# Reading the interface of a minibinder, mutation by mutation

Our starting design is a helical minibinder of 75 residues, resting two helices against its target, a response regulatory domain-containing protein from Bacteroidota.

Target: MTLSSYRVLIVDDNPTFAKALTMLIRSVLGAKLSVLDVATNGKEAIEKALKDERYNVIFMDVNMPEMDGIAATQIINRSLYRDTKIIAVSFLKDINTVKAMLESGAENFLYKDKLTIESIEKVFDISNKFEEKPL

Starting binder: MSEEERERAKKQLENLEEFIDFVIESLEENKDPEFRAIMLRLGYENIEYMGKNPELRPEVEALRKRLEEVEKELQ

Predicted structure:
Amino acid sequence: MTLSSYRVLIVDDNPTFAKALTMLIRSVLGAKLSVLDVATNGKEAIEKALKDERYNVIFMDVNMPEMDGIAATQIINRSLYRDTKIIAVSFLKDINTVKAMLESGAENFLYKDKLTIESIEKVFDISNKFEEKPL
Amino acid sequence: MSEEERERAKKQLENLEEFIDFVIESLEENKDPEFRAIMLRLGYENIEYMGKNPELRPEVEALRKRLEEVEKELQ
């Protein structure tokens, strides 16, 4: 995914974690980040994803109150978001939930407790130049 | 090293410093042990990643020591 501008939605009910992810995404994308929105539950995620904004990438937390990420992913995936990447965000211990998210249309997943600049670069297909230079 | 590469590295370090400041602030605001473990892990993982750039290594190491001192005070 090598776009000149990105429209990103973060879905997570934990505001501190949503901000941490926001900071990492801004650090990676810089000026390429056109829009970054936050939804705190699955209902809000569906409203934002299906209404007015066409997102390139959605980071979807799998464990949220009221409507979980599996349900939200299923609903959003049934829309015409052919160029939208849905990335599940989960803890490593939630293997059955990760499998269900992938079956619902998530393209891949990130471990919530291992989010780094590197993991974000991989979502956006941005190479890490530091790892490519031998010492 | 080009001026563009130097400016990019400087920006990356500034972003890491801001992120570590945020991590430290979050540790003070929320005392839940599981939450704190997550935030510390995020801090250390990003410090280690940025430390792979030899030009940033001294500044990144200073950030690592700062986070280690904060972690020690939490115990």
């Amino acid at each position: 995914m090598t776009l000149s501008s990105y429209r990103v939605l973060i879905v997570d009910d934990n505001p501190t974690f949503a901000k941490a992810l926001t900071m990492l995404i801004r650090s990676v994308l810089g000026a390429k980040l056109s829009v970054l929105d936050v939804a705190t539950n699955g209902k809000e995620a569906i409203e934002k994803a299906l209404k007015d904004e066409r997102y390139n990438v959605i980071f979807m937390d799998v464990n949220m109150p009221e409507m979980d990420g599996i349900a939200a992913t299923q609903i959003i995936n049934r829309s015409l978001y052919r160029d939208t990447k849905i990335i599940a965000v989960s803890f490593l211990k939630d293997i059955n939930t990760v499998k269900a998210m992938l079956e619902s249309g998530a393209e891949n997943f990130l471990y919530k407790d291992k989010l780094t600049i590197e993991s974000i670069e991989k979502v956006f297909d941005i190479s890490n130049k530091f790892e490519e230079k031998p010492l | 090293m080009s001026e563009e590469e130097r400016e990019r590295a400087k920006k990356q370090l500034e972003n890491l410093e801001e992120f570590i400041d945020f991590v430290i602030e979050s540790l003070e605001e929320n005392k839940d042990p599981e939450f704190r473990a997550i935030m510390l892990r995020l801090g250390y993982e990003n410090i280690e990643y940025m430390g792979k750039n030899p030009e940033l290594r001294p500044e990144v190491e200073a950030l690592r020591k700062r986070l280690e001192e904060v972690e020690k005070e939490l115990q």

Every structure and binding outcome here is computed; none is measured.

From the binder's first helix, Phe19 and Phe22 cover a target helix around Ala20 and Met23. The second helix follows the target's loop from Asp113 to Thr116, then reaches target Glu121 through binder Tyr49. Each design mutates the best binder so far, called the reference.

## Glycine in place of Phe35, phenylalanine in place of Tyr49

Problem: Phe35 touches target Thr16; Tyr49 hydrogen-bonds to target Glu121 and Asn128. Is this design an improvement?

Solution: No, it is predicted to be a large step backward. The binder shifts, Gly35 has no steady partner, and Phe49 meets target Val28 and Ile117. Losing either the ring at 35 or the hydroxyl at 49 could be responsible.

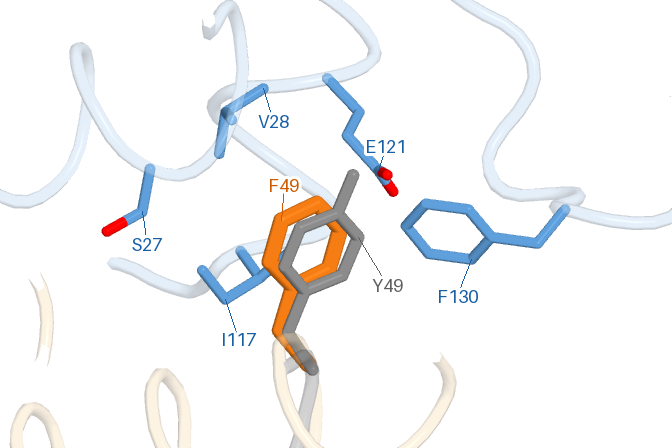
Phenylalanine (orange) in place of Tyr49 (gray) near target Val28, Ile117 and Glu121 (blue), with the old binder overlaid on the new pose. The close-ups each come from a single predicted structure, whose polar contacts are dashed; a bond that most other predictions lack is treated as absent in the text.

## Valine in place of Phe22, arginine in place of Glu45, glutamine in place of Asn53

Problem: Phe22 spans target Thr16 to Met23, Glu45 touches target Thr116, and Asn53 meets target Phe130. Does binding get worse or better?

Solution: Much worse, the prediction says. Arg45 bonds to the target backbone, but Val22 misses Thr16 and Gln53 leaves Phe130. The lost packing probably outweighs the gain.

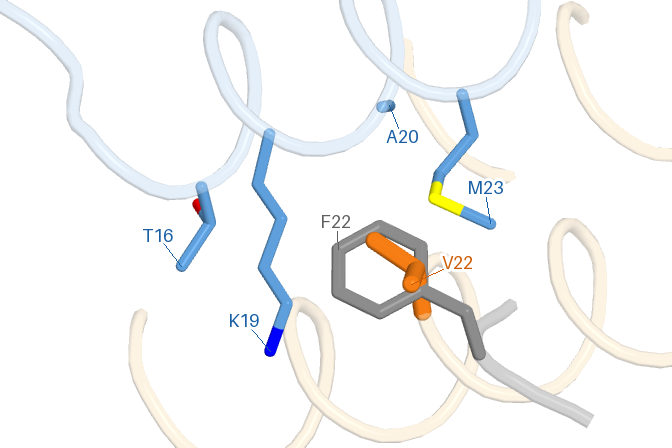
Valine in place of Phe22, facing target Thr16, Lys19, Ala20 and Met23.

## Methionine in place of Phe19, lysine in place of Asn46

Problem: Phe19 covers target Ala20, Met23 and Leu24; Asn46 hydrogen-bonds to the target backbone at Leu115 and Ile117. How does this design compare?

Solution: It is predicted to bind far worse. Its placement is uncertain, so contacts cannot explain why, though lysine's charge may suit this greasy neighborhood poorly.

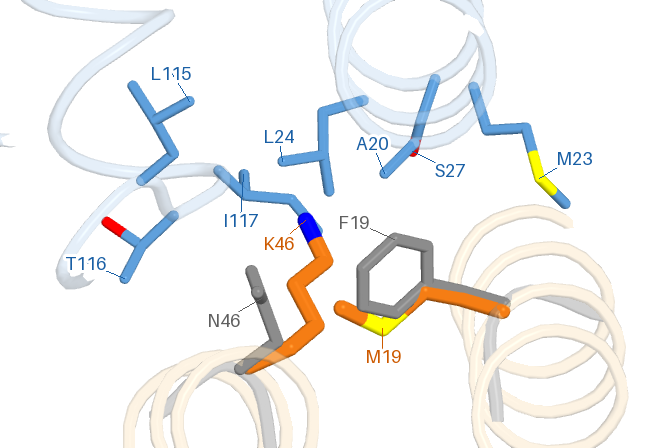
Methionine in place of Phe19 and lysine in place of Asn46, overlaid on the reference pose near target Leu24 and Ile117.

## Tyrosine in place of Arg8, leucine in place of Phe19, alanine in place of Tyr49

Problem: Arg8 grazes target Lys129, while Phe19 and Tyr49 lie against separate target helices. Is binding unchanged?

Solution: No, predicted binding falls sharply. No reliable pose emerges; shrinking two aromatic residues plausibly removes too much contact surface.

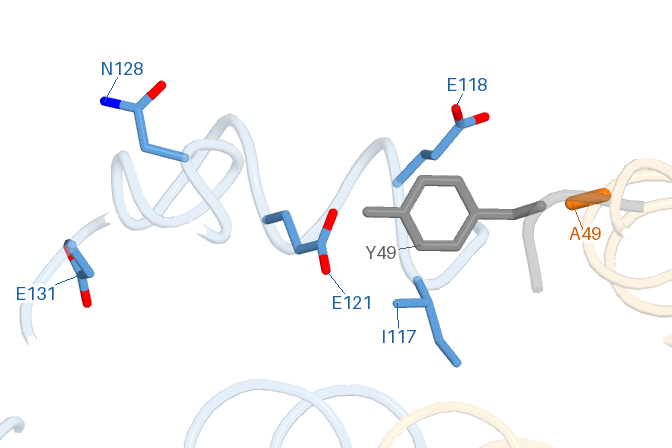
Alanine in place of Tyr49, near target Ile117, Glu121 and Asn128.

## Glutamate in place of Leu42, methionine in place of Asn53

Problem: Leu42 rests on target Lys114 and Leu115, Asn53 on target Phe130. What happens to affinity?

Solution: Computed affinity drops steeply, and the binder cannot be placed with confidence. Burying a carboxylate where leucine sits is one possible cost.

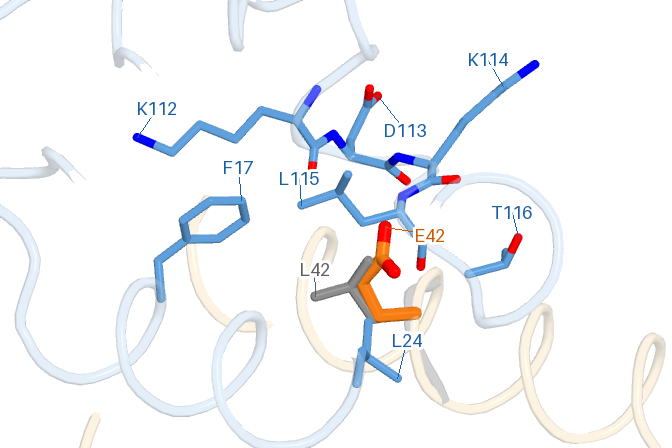
Glutamate in place of Leu42, overlaid on the reference pose near target Lys114 and Leu115.

## Isoleucine in place of Glu18, tyrosine in place of Arg57

Problem: Glu18 touches target Met23; Arg57 has no lasting target contact. Do these mutations weaken the interaction?

Solution: Yes, the modelled interaction weakens. Ile18 still touches Met23 and Tyr57 gains nothing, so the contacts leave this unexplained.

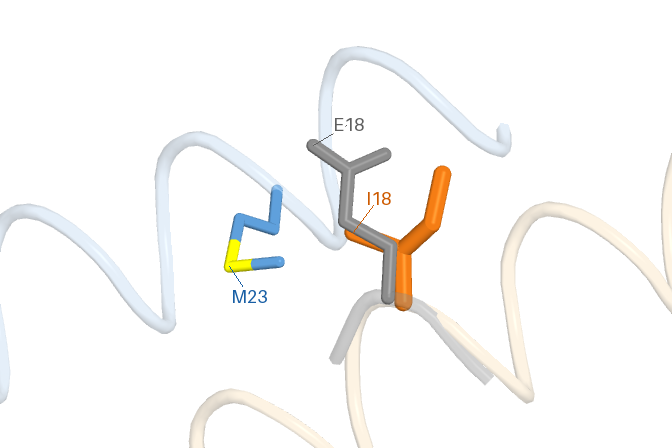
Isoleucine in place of Glu18, beside target Met23.

## Glutamine in place of Glu34, threonine in place of Ile38

Problem: Glu34 lacks a steady target partner; Ile38 meets target Phe91 and Asp113. Does this design improve on the reference?

Solution: Yes, it is a predicted improvement, and both mutations carry forward. Gln34 brushes Phe91, while Thr38 adds target Phe17. A smaller side chain may fit better, though the mutations cannot be credited separately.

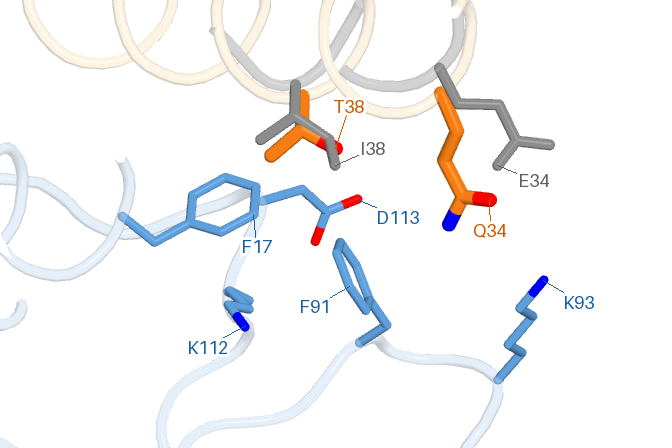
Threonine in place of Ile38 and glutamine in place of Glu34, near target Phe17 and Phe91.

## Phenylalanine in place of Asn15, asparagine in place of Glu18, valine in place of Asn53

Problem: Asn15 meets target Ser27, Glu18 skims target Met23, and Asn53 touches target Phe130. Should we expect worse or better binding?

Solution: Most likely neither, by prediction. Phe15 spreads over target Met23, Leu24, Ser27 and Ile117, while the other positions keep their partners. Extra contact need not bring a benefit.

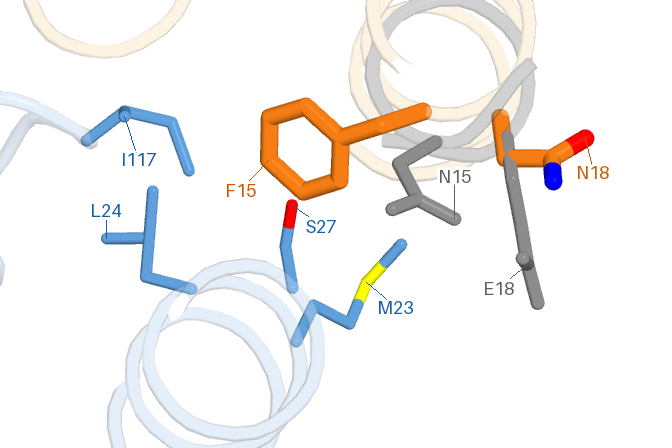
Phenylalanine in place of Asn15 and asparagine in place of Glu18, near target Met23 and Ser27.

## Glutamine in place of Arg8, lysine in place of Phe35, phenylalanine in place of Tyr49

Problem: Arg8 has no stable target contact, Phe35 covers target Thr16, and Tyr49 bonds to target Glu121 and Asn128. How does this binder compare?

Solution: It is expected to bind far worse, and its pose is unresolved. Again, losing nonpolar bulk at 35 or the hydroxyl at 49 may matter.

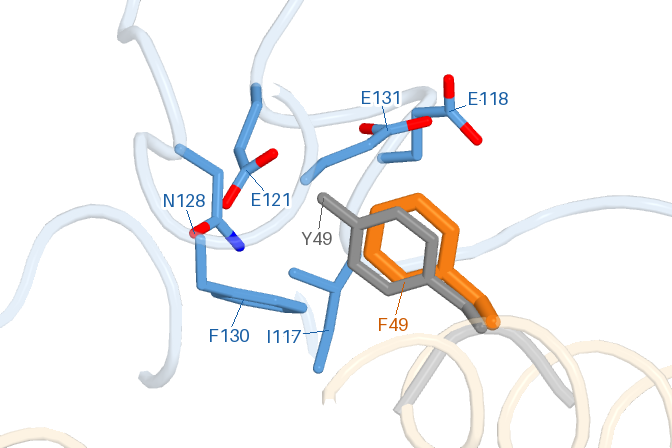
Phenylalanine in place of Tyr49, overlaid on the reference pose near target Glu121 and Asn128.

## Glutamine in place of Arg41, serine in place of Asn46, aspartate in place of Tyr49

Problem: Arg41 leans on target Asp113, Asn46 bonds to the target backbone, and Tyr49 to target Glu121. Does binding stay the same?

Solution: No, computed binding plunges, leaving no dependable pose. Shorter side chains may miss their partners, and target Glu118 and Glu121 may repel Asp49.

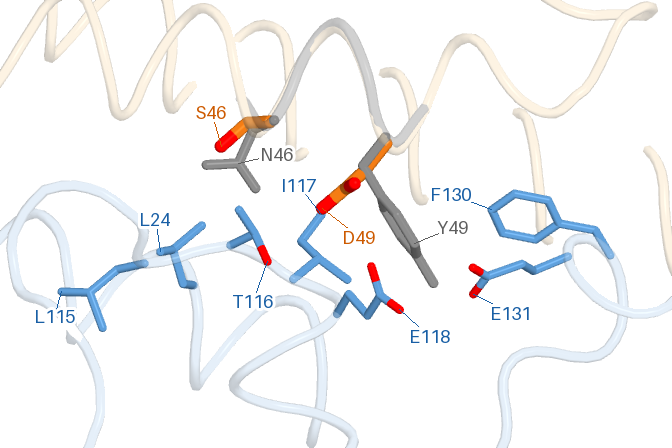
Aspartate in place of Tyr49 and serine in place of Asn46, overlaid on the reference pose near target Ile117 and Glu118.

## Tryptophan in place of Tyr49, glutamine in place of Met50

Problem: Besides its hydrogen bonds, Tyr49 contacts target Ile117, which Met50 grazes. What do these mutations do to affinity?

Solution: They lower predicted affinity. Trp49 lies against target Ser27, Val28 and Ile117 without tyrosine's hydrogen bonds, Gln50 disengages, and binder Asn46 loses a backbone bond. Bulk seems a poor substitute for polar contacts here.

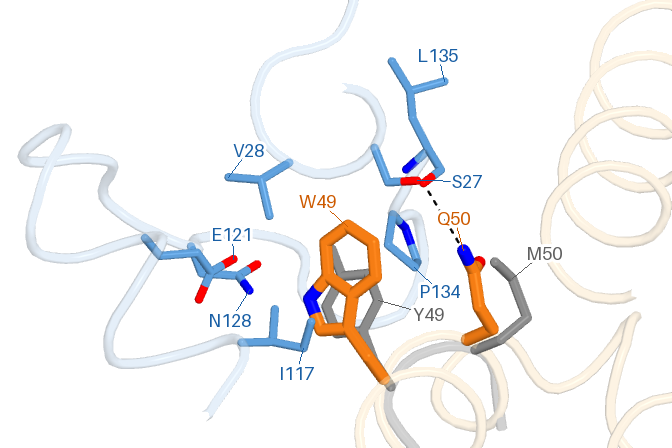
Tryptophan in place of Tyr49 and glutamine in place of Met50 near target Val28 and Ile117, with the old binder overlaid on the new pose.

## Methionine in place of Phe35, asparagine in place of Glu45

Problem: Phe35 sits on target Thr16; Glu45 just reaches target Thr116. Does this pair weaken the interaction?

Solution: No, the modelled interaction tightens, making this the reference. Met35 keeps Thr16, and Asn45 hydrogen-bonds to the backbone of target Asp113. That bond, or shedding charge near an acidic residue, may help, though methionine could also contribute.

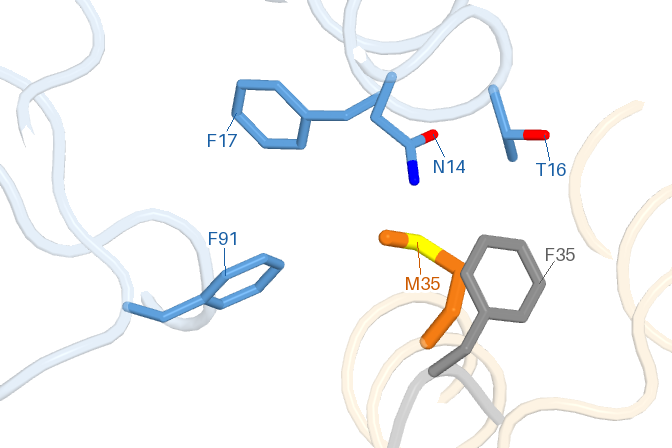
Methionine in place of Phe35, near target Thr16, Phe17 and Phe91.

## Phenylalanine in place of Lys11, leucine in place of Gln12

Problem: Lys11 has no regular target partner; Gln12 touches target Phe130. Is this an improvement?

Solution: No, it is predicted to be on par. Phe11 reaches target Ser27 and Leu12 keeps Phe130, apparently adding little.

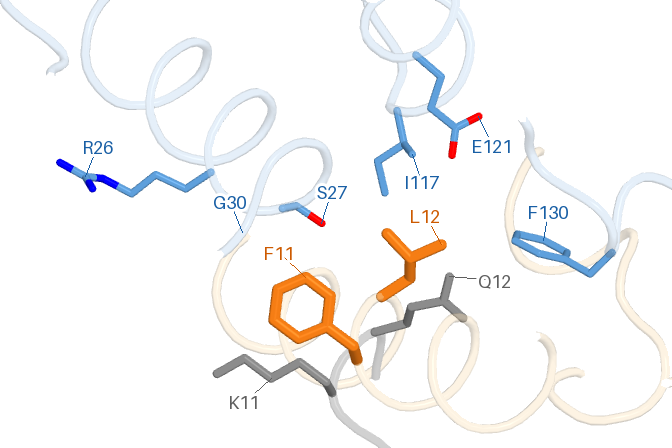
Leucine in place of Gln12 and phenylalanine in place of Lys11, near target Ser27 and Phe130.

## Glutamine in place of both Glu18 and Tyr49

Problem: Glu18 brushes target Met23; Tyr49 bonds to target Glu121 and Asn128. Does binding worsen or improve?

Solution: Probably neither, as computed. Gln18 still brushes Met23, while Gln49 hydrogen-bonds to target Thr116 and the Glu118 backbone. These new bonds may compensate for losing tyrosine.

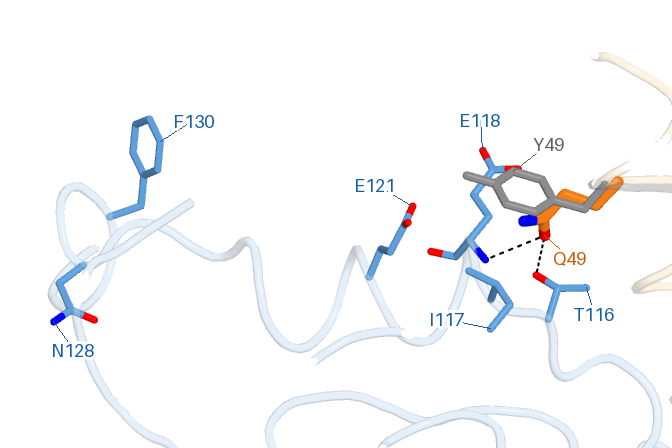
Glutamine in place of Tyr49, near target Thr116 and Glu118.

## Asparagine in place of Thr38, tyrosine in place of Leu42

Problem: Thr38 contacts target Phe91 and Asp113; Leu42 contacts target Asp113 and Leu115. How does this design measure up?

Solution: It is predicted to bind comparably. Tyr42 meets target Phe17 and Leu115, perhaps offsetting Asn38's lighter contact and binder Arg41's lost salt bridge to Asp113.

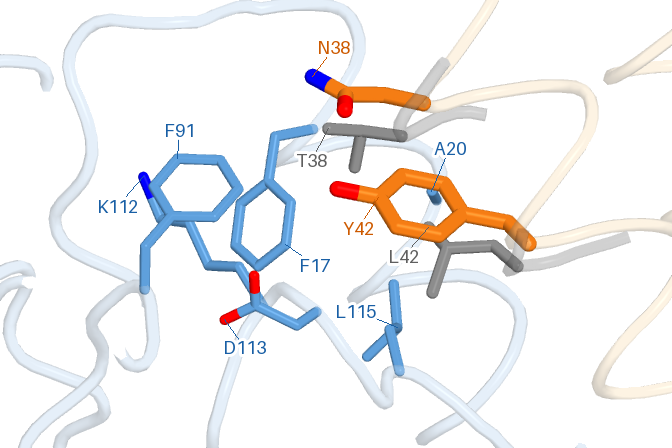
Tyrosine in place of Leu42 and asparagine in place of Thr38, near target Phe17, Phe91 and Leu115.

## Serine in place of both Asn30 and Arg41

Problem: Asn30 skims target Thr16; Arg41 forms a salt bridge with target Asp113. Is binding left unchanged?

Solution: Yes, predicted binding holds. Ser30 loses contact, but Ser41 bonds to Asp113's backbone, suggesting the salt bridge is replaceable.

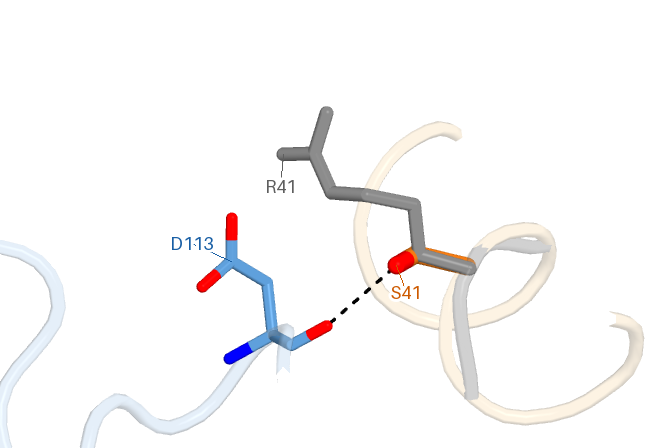
Serine in place of Arg41, beside target Asp113.

## Arginine in place of Gln12, glutamine in place of Leu42, tyrosine in place of Asn46

Problem: Gln12 touches target Phe130, Leu42 lines the target loop, and Asn46 bonds to the target backbone. What becomes of affinity?

Solution: Computed affinity holds steady. Arg12 keeps Phe130, Gln42 bonds to target Lys112's backbone, and Tyr46 meets target Leu24 and Ile117 while hydrogen-bonding to Ser27. These gains may balance the loss of Asn46's bonds.

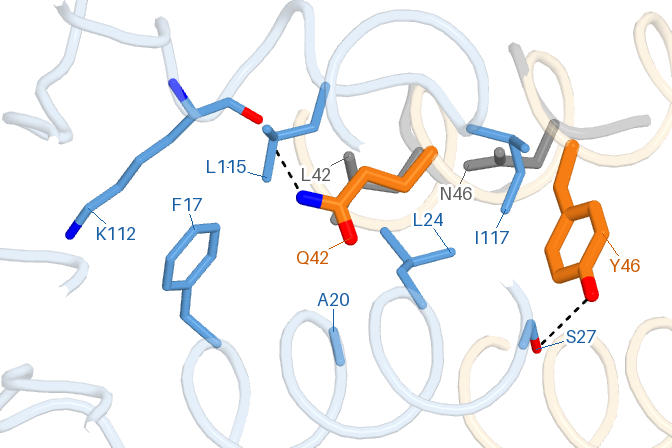
Glutamine in place of Leu42 and tyrosine in place of Asn46, near target Leu24, Ser27 and Lys112.

## Leucine in place of Gln12, phenylalanine in place of Asn46, alanine in place of Pro54

Problem: Gln12 meets target Phe130, Asn46 bonds to target Leu115 and Ile117, and Pro54 has no steady target contact. Is the interaction weakened?

Solution: No, it is predicted to tighten, and these mutations are kept. Phe46 settles against target Leu24, Ser27 and Ile117, Leu12 adds Ser27, and binder Arg41 trades its salt bridge for backbone hydrogen bonds. Ala54 stays unengaged. Burying nonpolar surface plausibly helps, although no design isolates Phe46.

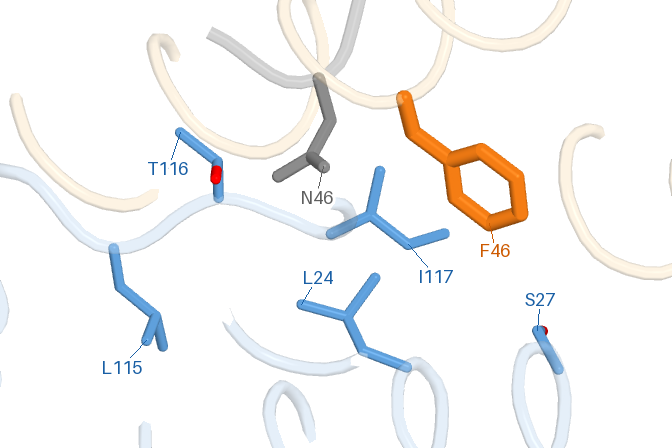
Phenylalanine in place of Asn46, near target Leu24, Ser27 and Ile117.

## What this target asks of a binder

That last design is the best overall, predicted to bind far better than the start. It carries Leu12, Gln34, Met35, Thr38, Asn45, Phe46 and Ala54.

Final binder: MSEEERERAKKLLENLEEFIDFVIESLEENKDPQMRATMLRLGYNFIEYMGKNAELRPEVEALRKRLEEVEKELQ

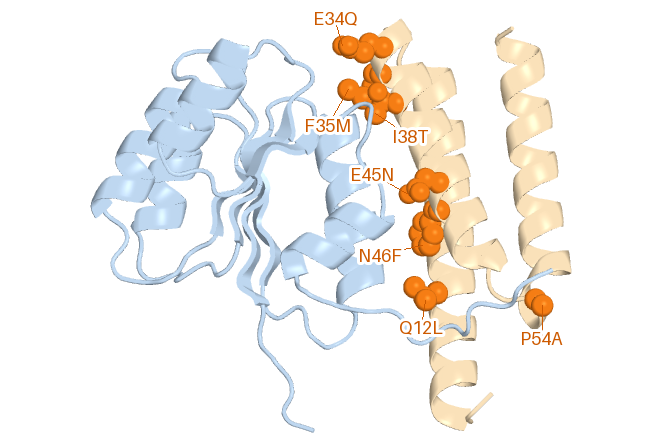
The final complex, with the target pale blue, the binder pale orange and the mutated side chains as orange spheres.

Because the mutations come in groups, lessons about single positions remain inferences. The predictions favor a nonpolar center: binder Phe19 and Phe22 over target Ala20 and Met23, with binder Leu42 and Phe46 around target Leu24, Leu115 and Ile117. Nearby, flexible Met35 and compact Thr38 suit target Phe17 and Phe91.

Along the target's loop and the following helix, they favor hydrogen-bonding side chains: arginine or serine at binder position 41, asparagine at 45, and tyrosine or glutamine at 49. They argue against replacing the rings at 19 and 22 with smaller groups, putting glycine or lysine at 35, introducing glutamate at 42 or lysine at 46, and making 49 acidic or largely nonpolar.